Antibody design against a Nocardiaceae helix-turn-helix transcriptional regulator

This site poses a problem of mixed chemistry. Across its helices, strands and loops, charged side chains and small hydroxyl groups lie among aromatic and aliphatic ones, so a binder must cover greasy surface without stranding polar groups. All structures and outcomes here come from computer prediction rather than laboratory measurement.

Target sequence: MATRTKKNRPPTRRKEVWMRVKDGGQIRRWRKQKHFSQRELAYLVRRTQSTIYLIETGKLTSITEDLGVAIAARLDVPWEDLFDAHEVEFMPAVAHAARSKSQPISA

Starting antibody Fv: VH: EVQLQQSGPELVKPGASVKISCKTSGYAFIIYYIYWVKQSLGKSLEWIGGNDIDTDKITYKQFFKGKATLTVDKSSSTAYMELRSLTSEDSAVYYCARNELDEPFVFAFWGQGTSVTVSS VL: DIVMTQSQKFMSTSVGDRVSVTCKSSQNIKDAVAWYQQKPGQSPKALIYSASYRFSGVPDHFTGSGSGTDFTLTISNVQSADLAEYFCQQYINESSTFGGGTKLEIK

The two are predicted to dock like this:
């Protein structure tokens, strides 16, 4: 009988998700319309002033989904207006599991 | 676990070129940036350039334009830096590094370094 | 280029002491400062980002502070394992620069 441990299961494919900023200038305009400073918006989304600055100036375009959703929520704009969602499938355990394959042991 | 595994030490002659590899594992390669950093013996760290893997955008520090060329192979999750026209001033340890999302220019993970020695 | 200056190249301290490593930028970089620790023969290790936030797994006796142009890495209750060189880094734009480093000696 093959072992019942989790180690014998094939690695699960993982979806890695992130968001791409469409136009940092639009985020800046919406922030100003809400009368938030960069520091205030950063606080509200639990990030830093430099992160907001880099987003608004187009130097940071790939961000976490959590940050994108939080920014959109605080600016009261649908996130789809500000960001594009991206995903990729990744199997992070496969490279390490290649040193040991689960073989059917039971006959 | 995030790993950046660099190619081994290089001993080269002046005028030659070298290509350093940085093979990544433990994360989705396309999501993050790969940066390259030079550290000459007894000196500070110098940012060379970076590669936004998703967009193929490459940024170089002005001093390194024409000296360094950054490329990637997405199918093997490997980043490369080629240094050309080597001189003794290029002798250094070279690192690759990866950012975190939301902090694009911070070097959260580092390769082990590749020593390049240019000898006459 | 934005110049990052670490005015003290060497610092000597004792186990249990509190030491502050300083870094000054040539222009306002908001909170876009990171700090790195490099032990002899090793690659750098990230300690602090955005002036004051610790990377995962970094002991809480490392604290960062400052904004604008003046930044400090404070190591409280210094341990023998803290023997290393410490570098600040500005990352307010794509052309990142590092300070010259401060080598900490433990006596």
């Amino acid at each position: 009988m093959a072992t019942r441990t989790k180690k014998n299961r094939p690695p699960t494919r993982r979806k890695e998700v992130w968001m791409r900023v469409k136009d940092g200038g639009q985020i800046r305009r919406w922030r100003k319309q809400k009368h938030f400073s960069q520091r205030e918006l950063a606080y509200l989304v639990r990030r830093t002033q430099s992160t907001i600055y880099l987003i608004e100036t187009g130097k940071l375009t790939s961000i976490t989904e959590d940050l994108g959703v939080a920014i959109a929520a605080r600016l009261d704009v649908p996130w789809e207006d500000l960001f594009d969602a991206h995903e990729v499938e990744f199997m992070p355990a496969v490279a390490h599991a290649a040193r040991s394959k689960s073989q059917p042991i039971s006959a | 676990e995030v790993q950046l595994q660099q190619s081994g030490p290089e001993l080269v002659k002046p005028g030659a070129s070298v290509k350093i590899s940085c093979k990544t594992s433990g994360y989705a390669f396309i999501i993050y940036y790969i940066y390259w950093v030079k550290q000459s013996l007894g000196k500070s760290l110098e940012w060379i350039g970076g590669n936004d893997i998703d967009t193929d955008k490459i940024t170089y520090k002005q001093f390194f334009k024409g000296k360094a060329t950054l490329t990637v192979d997405k199918s093997s999750s490997t980043a490369y830096m080629e240094l050309r026209s080597l001189t003794s001033e290029d002798s250094a340890v070279y690192y690759c590094a990866r950012n975190e999302l939301d902090e694009p220019f911070v070097f959260a993970f580092w390769g082990q370094g590749t020593s390049v020695t240019v000898s006459s | 280029d934005i110049v990052m200056t670490q005015s003290q190249k060497f610092m000597s301290t004792s186990v249990g002491d509190r030491v502050s490593v300083t870094c000054k930028s040539s222009q306002n970089i908001k909170d876009a400062v990171a700090w790195y620790q490099q032990k002899p023969g090793q690659s750098p290790k990230a300690l602090i980002y955005s002036a004051s936030y610790r990377f995962s797994g970094v002991p809480d006796h490392f604290t960062g502070s400052g904004s604008g142009t003046d930044f400090t890495l404070t190591i409280s209750n210094v341990q023998s394992a803290d023997l290393a060189e410490y570098f600040c880094q500005q990352y307010i734009n794509e052309s990142s620069t590092f300070g010259g480093g401060t080598k900490l000696e433990i006596k």

Numbering runs sequentially along each chain. HC and LC mark the antibody's heavy and light chains, and unmarked residues belong to the target. Each round applies swaps to the baseline, the best design so far.

Round 1. Problem: HC Ile31 lies against Glu16, Trp18 and Val88, while HC Asp102 pairs with Arg47 and hydrogen-bonds to Thr51 and Thr64. What follows from lysine and glutamate in their respective places? Solution: Predicted binding is essentially unchanged, so the baseline stays. The lysine forms a salt bridge with Glu16 but leaves Val88, and the glutamate keeps Arg47 and Thr64 but loses Thr51. Gains and losses may cancel.

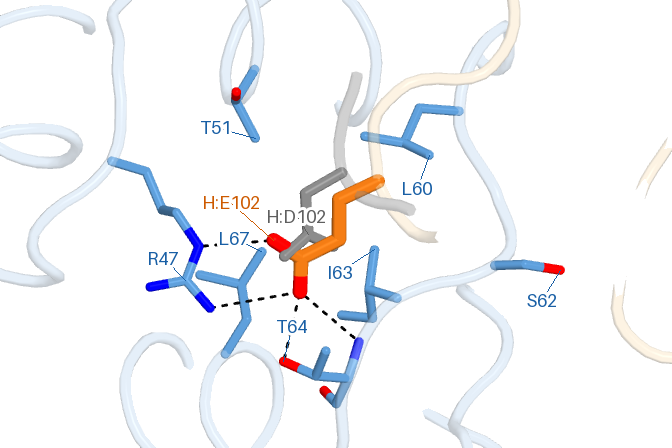
Glutamate in place of HC Asp102 near Arg47, Ser62 and Thr64, with the old side chain gray, the new one orange and target residues blue. Here and below, any dashes link polar atoms that lie close in one sampled model; a bond that most other predictions lack is treated as absent in the text.

Round 2. Problem: How does the design fare with tyrosine in place of HC Ile30, asparagine in place of LC Asp31 and alanine in place of LC Ile92? The originals touch Val88, the Gln49–Ser50 pair and Tyr53, respectively. Solution: It ranks far worse. The complex cannot be modelled reliably, so no contacts explain the drop.

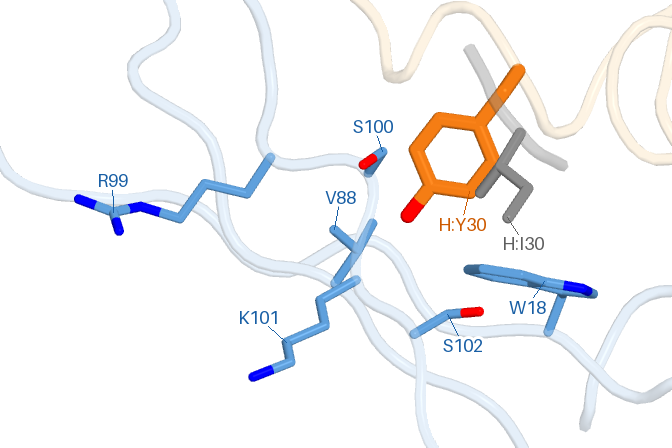
Tyrosine in place of HC Ile30, with Trp18 and Val88.

Round 3. Problem: HC Tyr27 grazes Phe90, HC Asp54 pairs with Arg20, and LC Ile92 rests on Tyr53. What if they become arginine, glutamate and tryptophan, in that order? Solution: Predicted affinity is much lower, and the binding arrangement is uncertain. Crowding by the tryptophan is one untested possibility.

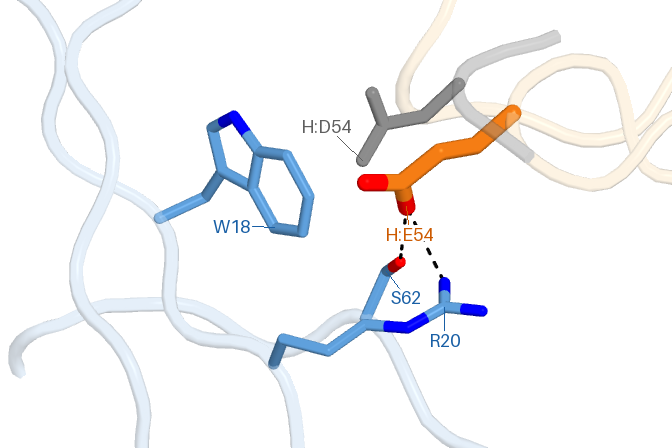
Glutamate in place of HC Asp54, with Trp18, Arg20 and Ser62.

Round 4. Problem: Take phenylalanine in place of HC Tyr27, leucine in place of HC Ile31 and asparagine in place of HC Asp102. Their predecessors meet Phe90, the Trp18 patch and Arg47, respectively. How do these similar shapes perform? Solution: The modelled interface deteriorates. The first two swaps preserve their contacts, whereas the neutral asparagine holds Thr64 but loses the Arg47 salt bridge and the Thr51 bond. The missing charge is the likeliest cause.

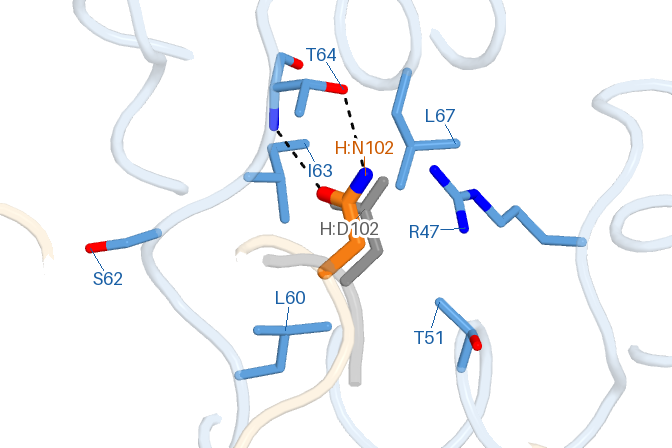
Asparagine in place of HC Asp102, with Arg47, Thr51 and Thr64.

Round 5. Problem: LC Asp31 hydrogen-bonds to Gln49 and Ser50, and LC Tyr53 leans on Thr48. What happens with tyrosine in place of the first and valine in place of the second? Solution: The pair is predicted to impair binding severely. No dependable structure emerges, though losing the aspartate's hydrogen bonds could contribute.

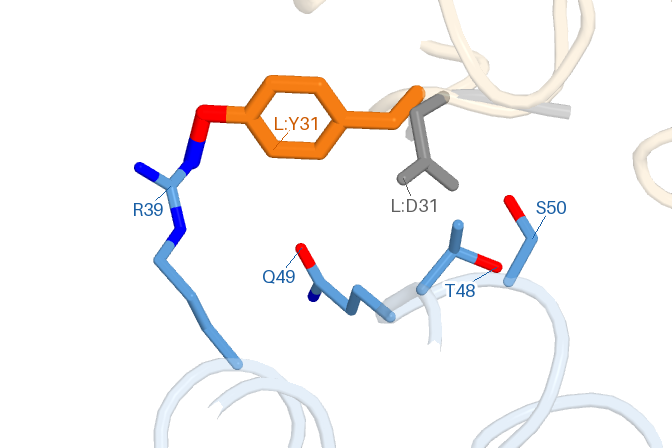
Tyrosine in place of LC Asp31, with Thr48, Gln49 and Ser50.

Round 6. Problem: What about threonine in place of LC Asp31, the partner of Gln49 and Ser50, plus glycine in place of LC Ala32, which skims Ser50? Solution: Predicted binding is reduced. The glycine backbone bonds to Ser50, but the threonine only brushes the aspartate's former partners, and LC Lys30 leaves Tyr53. New contacts around Thr48 apparently fail to compensate.

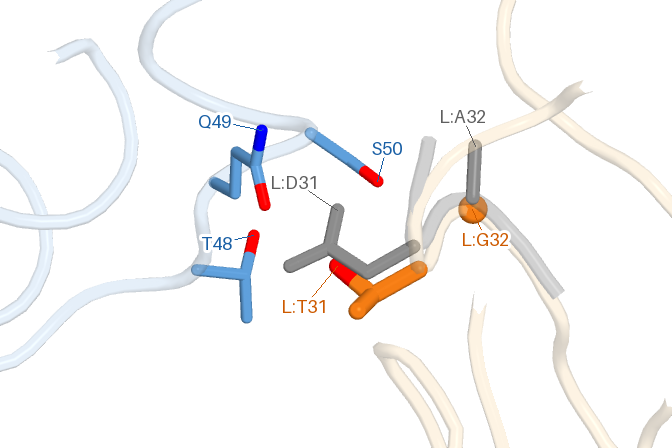
Threonine in place of LC Asp31 and glycine in place of LC Ala32, with Gln49 and Ser50.

Round 7. Problem: HC Gly26 and LC Ala32 lightly touch Phe90 and Ser50, respectively, and LC Tyr53 covers Thr48. How do alanine, glycine and aspartate fare in their places, in that order? Solution: The variant ranks much worse, with no trustworthy placement on the target. The cause remains open.

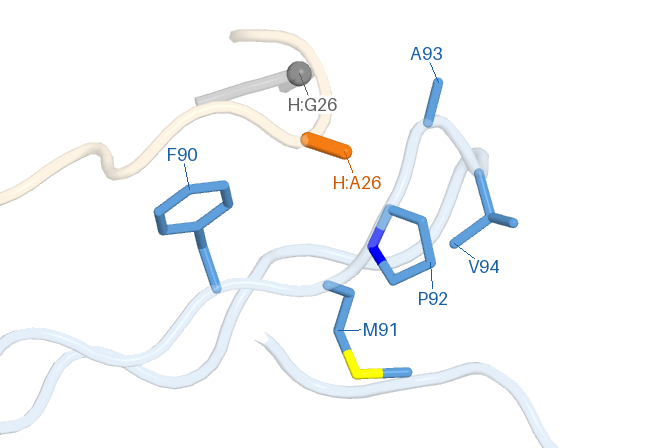
Alanine in place of HC Gly26, with Phe90, Met91 and Pro92.

Round 8. Problem: Consider glutamate in place of HC Ile31, which contacts Glu16, Trp18 and Val88, and arginine in place of HC Glu103, which bonds to Thr51. What is the effect? Solution: Predicted affinity falls steeply. Contacts cannot be assigned with confidence, but an acid beside Glu16 would plausibly be repelled.

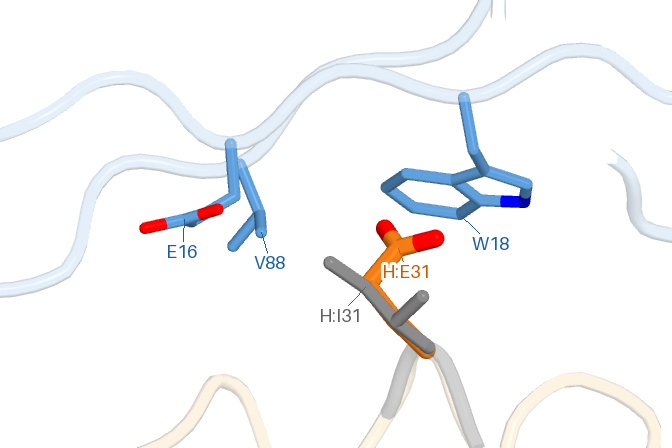
Glutamate in place of HC Ile31, overlaid on the earlier pose with Glu16, Trp18 and Val88.

Round 9. Problem: HC Leu101 sits against Ser62 and Thr64, and HC Asp102 bonds to Arg47, Thr51 and Thr64. What do alanine in place of the leucine and valine in place of the aspartate bring? Solution: The modelled interface deteriorates badly, leaving its geometry unresolved. Alanine offers less packing surface and valine cannot form a salt bridge, so either could matter.

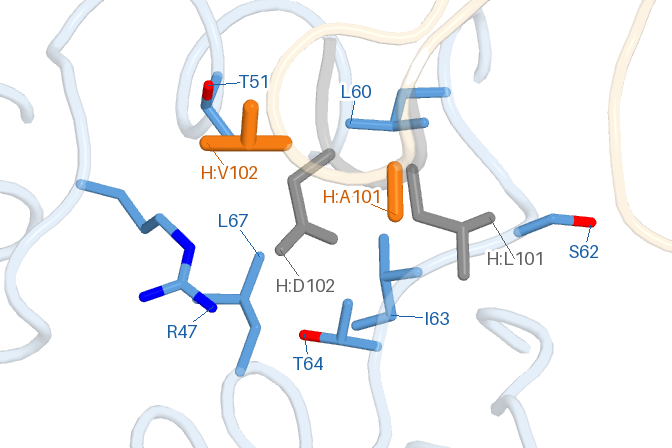
Alanine in place of HC Leu101 and valine in place of HC Asp102, overlaid on the earlier pose with Arg47, Ser62 and Thr64.

Round 10. Problem: What results from asparagine in place of HC Asp102, Arg47's partner, together with valine in place of LC Ile92, which touches Tyr53? Solution: Predicted binding is greatly reduced, and no reliable complex is obtained. The drop exceeds that of round 4, hinting that trimming LC Ile92 adds a cost, although the other swaps differ too.

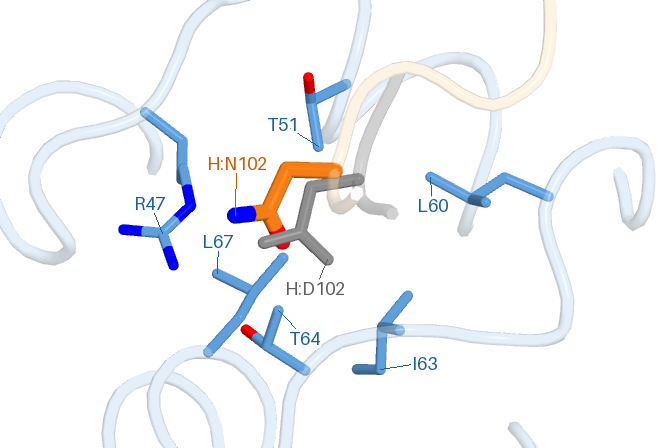
Asparagine in place of HC Asp102, overlaid on the earlier pose with Arg47, Thr51 and Thr64.

Round 11. Problem: HC Ile31 meets Glu16, Trp18 and Val88, while LC Lys30 lies along Gln49 and Tyr53. How does lysine in place of the former fare with glutamine in place of the latter? Solution: Predicted binding is improved, and both swaps enter the baseline. The lysine pairs with Glu16, bonds to the Val17 backbone and still touches Trp18. The glutamine keeps its predecessor's contacts and adds a bond to the Ser50 backbone. These polar links probably help, though neither swap is tested alone.

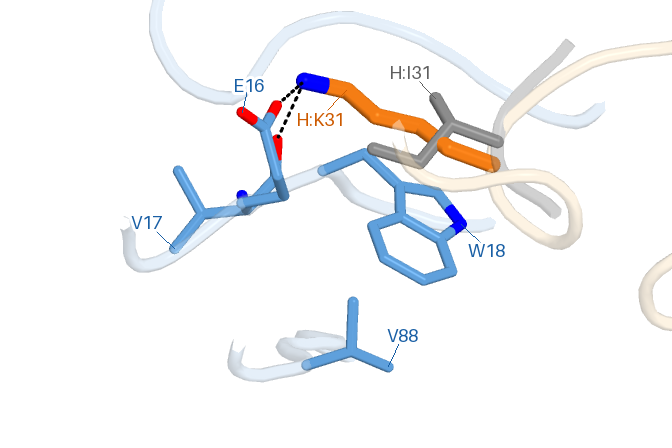
Lysine in place of HC Ile31, with Glu16, Val17 and Trp18.

Round 12. Problem: HC Asp102 holds Arg47 and Thr64, and LC Ala32 hardly reaches Ser50. What changes with glutamate and leucine in their respective places? Solution: The design ranks about the same, and neither swap is kept. Glutamate preserves both links and leucine settles against Ser50 and Leu54, but LC Gln30 loses some packing, perhaps offsetting the added contact.

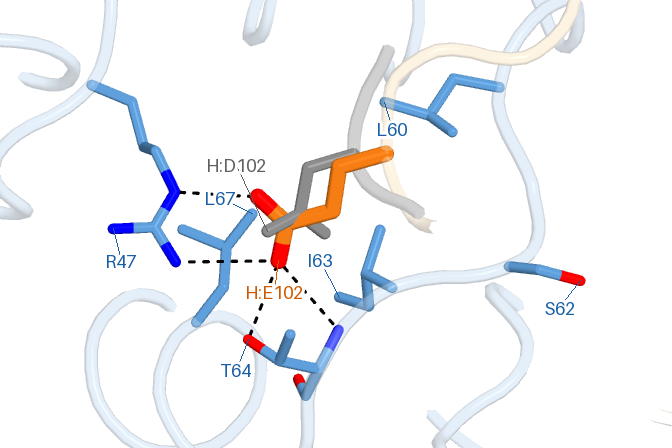
Glutamate in place of HC Asp102, with Arg47, Ser62 and Thr64.

Round 13. Problem: HC Tyr27 and HC Phe105 only brush Phe90 and Lys59, respectively. What comes of leucine in place of the tyrosine and tyrosine in place of the phenylalanine? Solution: Predicted affinity is far lower. The new tyrosine reaches Leu54, but the antibody shifts and HC Lys31 loses its salt bridge to Glu16. The original rings may help position their loops.

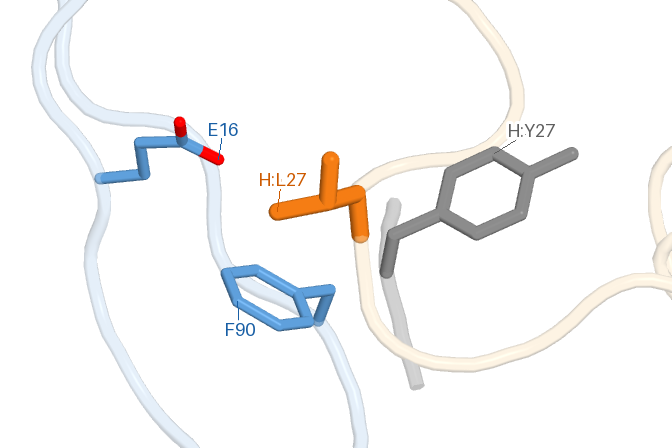
Leucine in place of HC Tyr27 near Glu16 and Phe90, with the old binder overlaid on the new pose.

Round 14. Problem: HC Lys31 engages Glu16, Val17 and Trp18, and HC Glu103 bonds to Thr51. How do phenylalanine in place of the lysine and aspartate in place of the glutamate compare? Solution: They are predicted to impair binding heavily, and the model settles on no credible arrangement. Phenylalanine cannot pair with Glu16, which may be part of the reason.

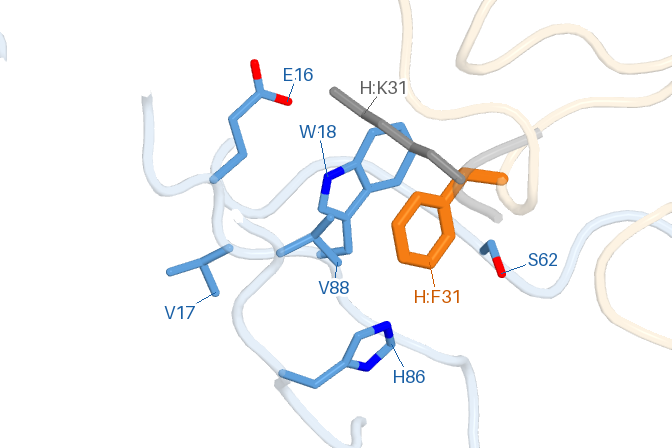
Phenylalanine in place of HC Lys31, with Glu16, Val17 and Trp18.

Round 15. Problem: HC Ile30 now rests on Trp18, and HC Tyr33 hydrogen-bonds to Thr61 and Ser62. What follows from threonine and asparagine in their respective places? Solution: The modelled interface improves, and both swaps are carried forward. The threonine merely grazes Trp18 and Val88, and the asparagine makes no lasting target contact, so the contacts do not explain the gain.

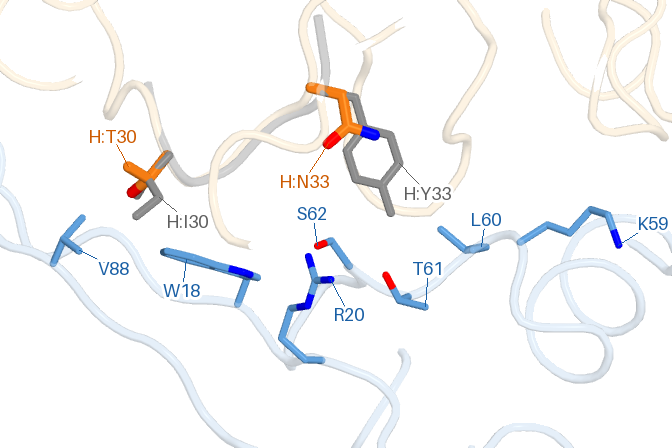
Threonine in place of HC Ile30 and asparagine in place of HC Tyr33, with Trp18, Thr61 and Ser62.

Round 16. Problem: HC Ala28 touches Glu16 and Phe90, HC Glu103 bonds to Thr51, and LC Ala32 skims Ser50. What happens with valine in place of the first and leucine in place of the other two? Solution: Predicted affinity is higher, and all three join the baseline. HC Val28 adds Val88, LC Leu32 fits against Ser50 and Leu54, and HC Leu103 trades its hydrogen bond for faint contact with Leu60. Extra nonpolar packing is a plausible reason, but no swap is isolated.

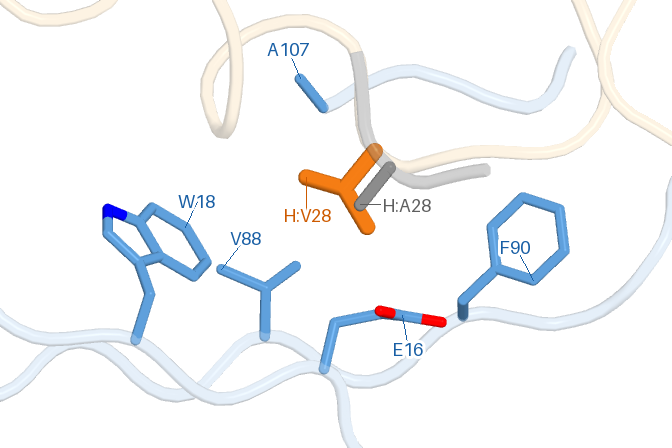
Valine in place of HC Ala28, with Glu16, Val88 and Phe90.

The best design combines the swaps of rounds 11, 15 and 16. It ranks far better than the start, and its interface is predicted with confidence.

Final antibody Fv: VH: EVQLQQSGPELVKPGASVKISCKTSGYVFTKYNIYWVKQSLGKSLEWIGGNDIDTDKITYKQFFKGKATLTVDKSSSTAYMELRSLTSEDSAVYYCARNELDLPFVFAFWGQGTSVTVSS VL: DIVMTQSQKFMSTSVGDRVSVTCKSSQNIQDLVAWYQQKPGQSPKALIYSASYRFSGVPDHFTGSGSGTDFTLTISNVQSADLAEYFCQQYINESSTFGGGTKLEIK

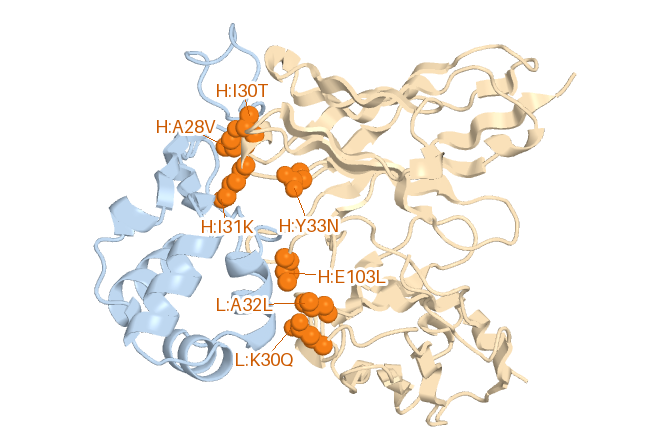
The final complex, with the target pale blue, the binder pale orange and side chains that differ from the start as orange spheres.

What does this target want? The predictions favor matched charges: an acid at HC position 102 for Arg47 and Thr64, lysine at HC position 31 for Glu16, and HC Asp52 and HC Asp54 for Arg20. Around these they favor nonpolar cover, with HC Val28 on Val88 and Phe90, HC Leu101 on Trp18 and Ile63, and HC Pro104 and LC Leu32 on Leu54. At the nearby helix, they favor LC Gln30 and LC Asp31 beside Ser50, LC Tyr53 on Thr48 and LC Ile92 on Tyr53.

The predictions argue against neutralizing HC Asp102, putting an acid beside Glu16, or replacing HC Tyr27, LC Asp31, LC Tyr53 or LC Ile92. Every round combines swaps, so these warnings about single positions remain inferences.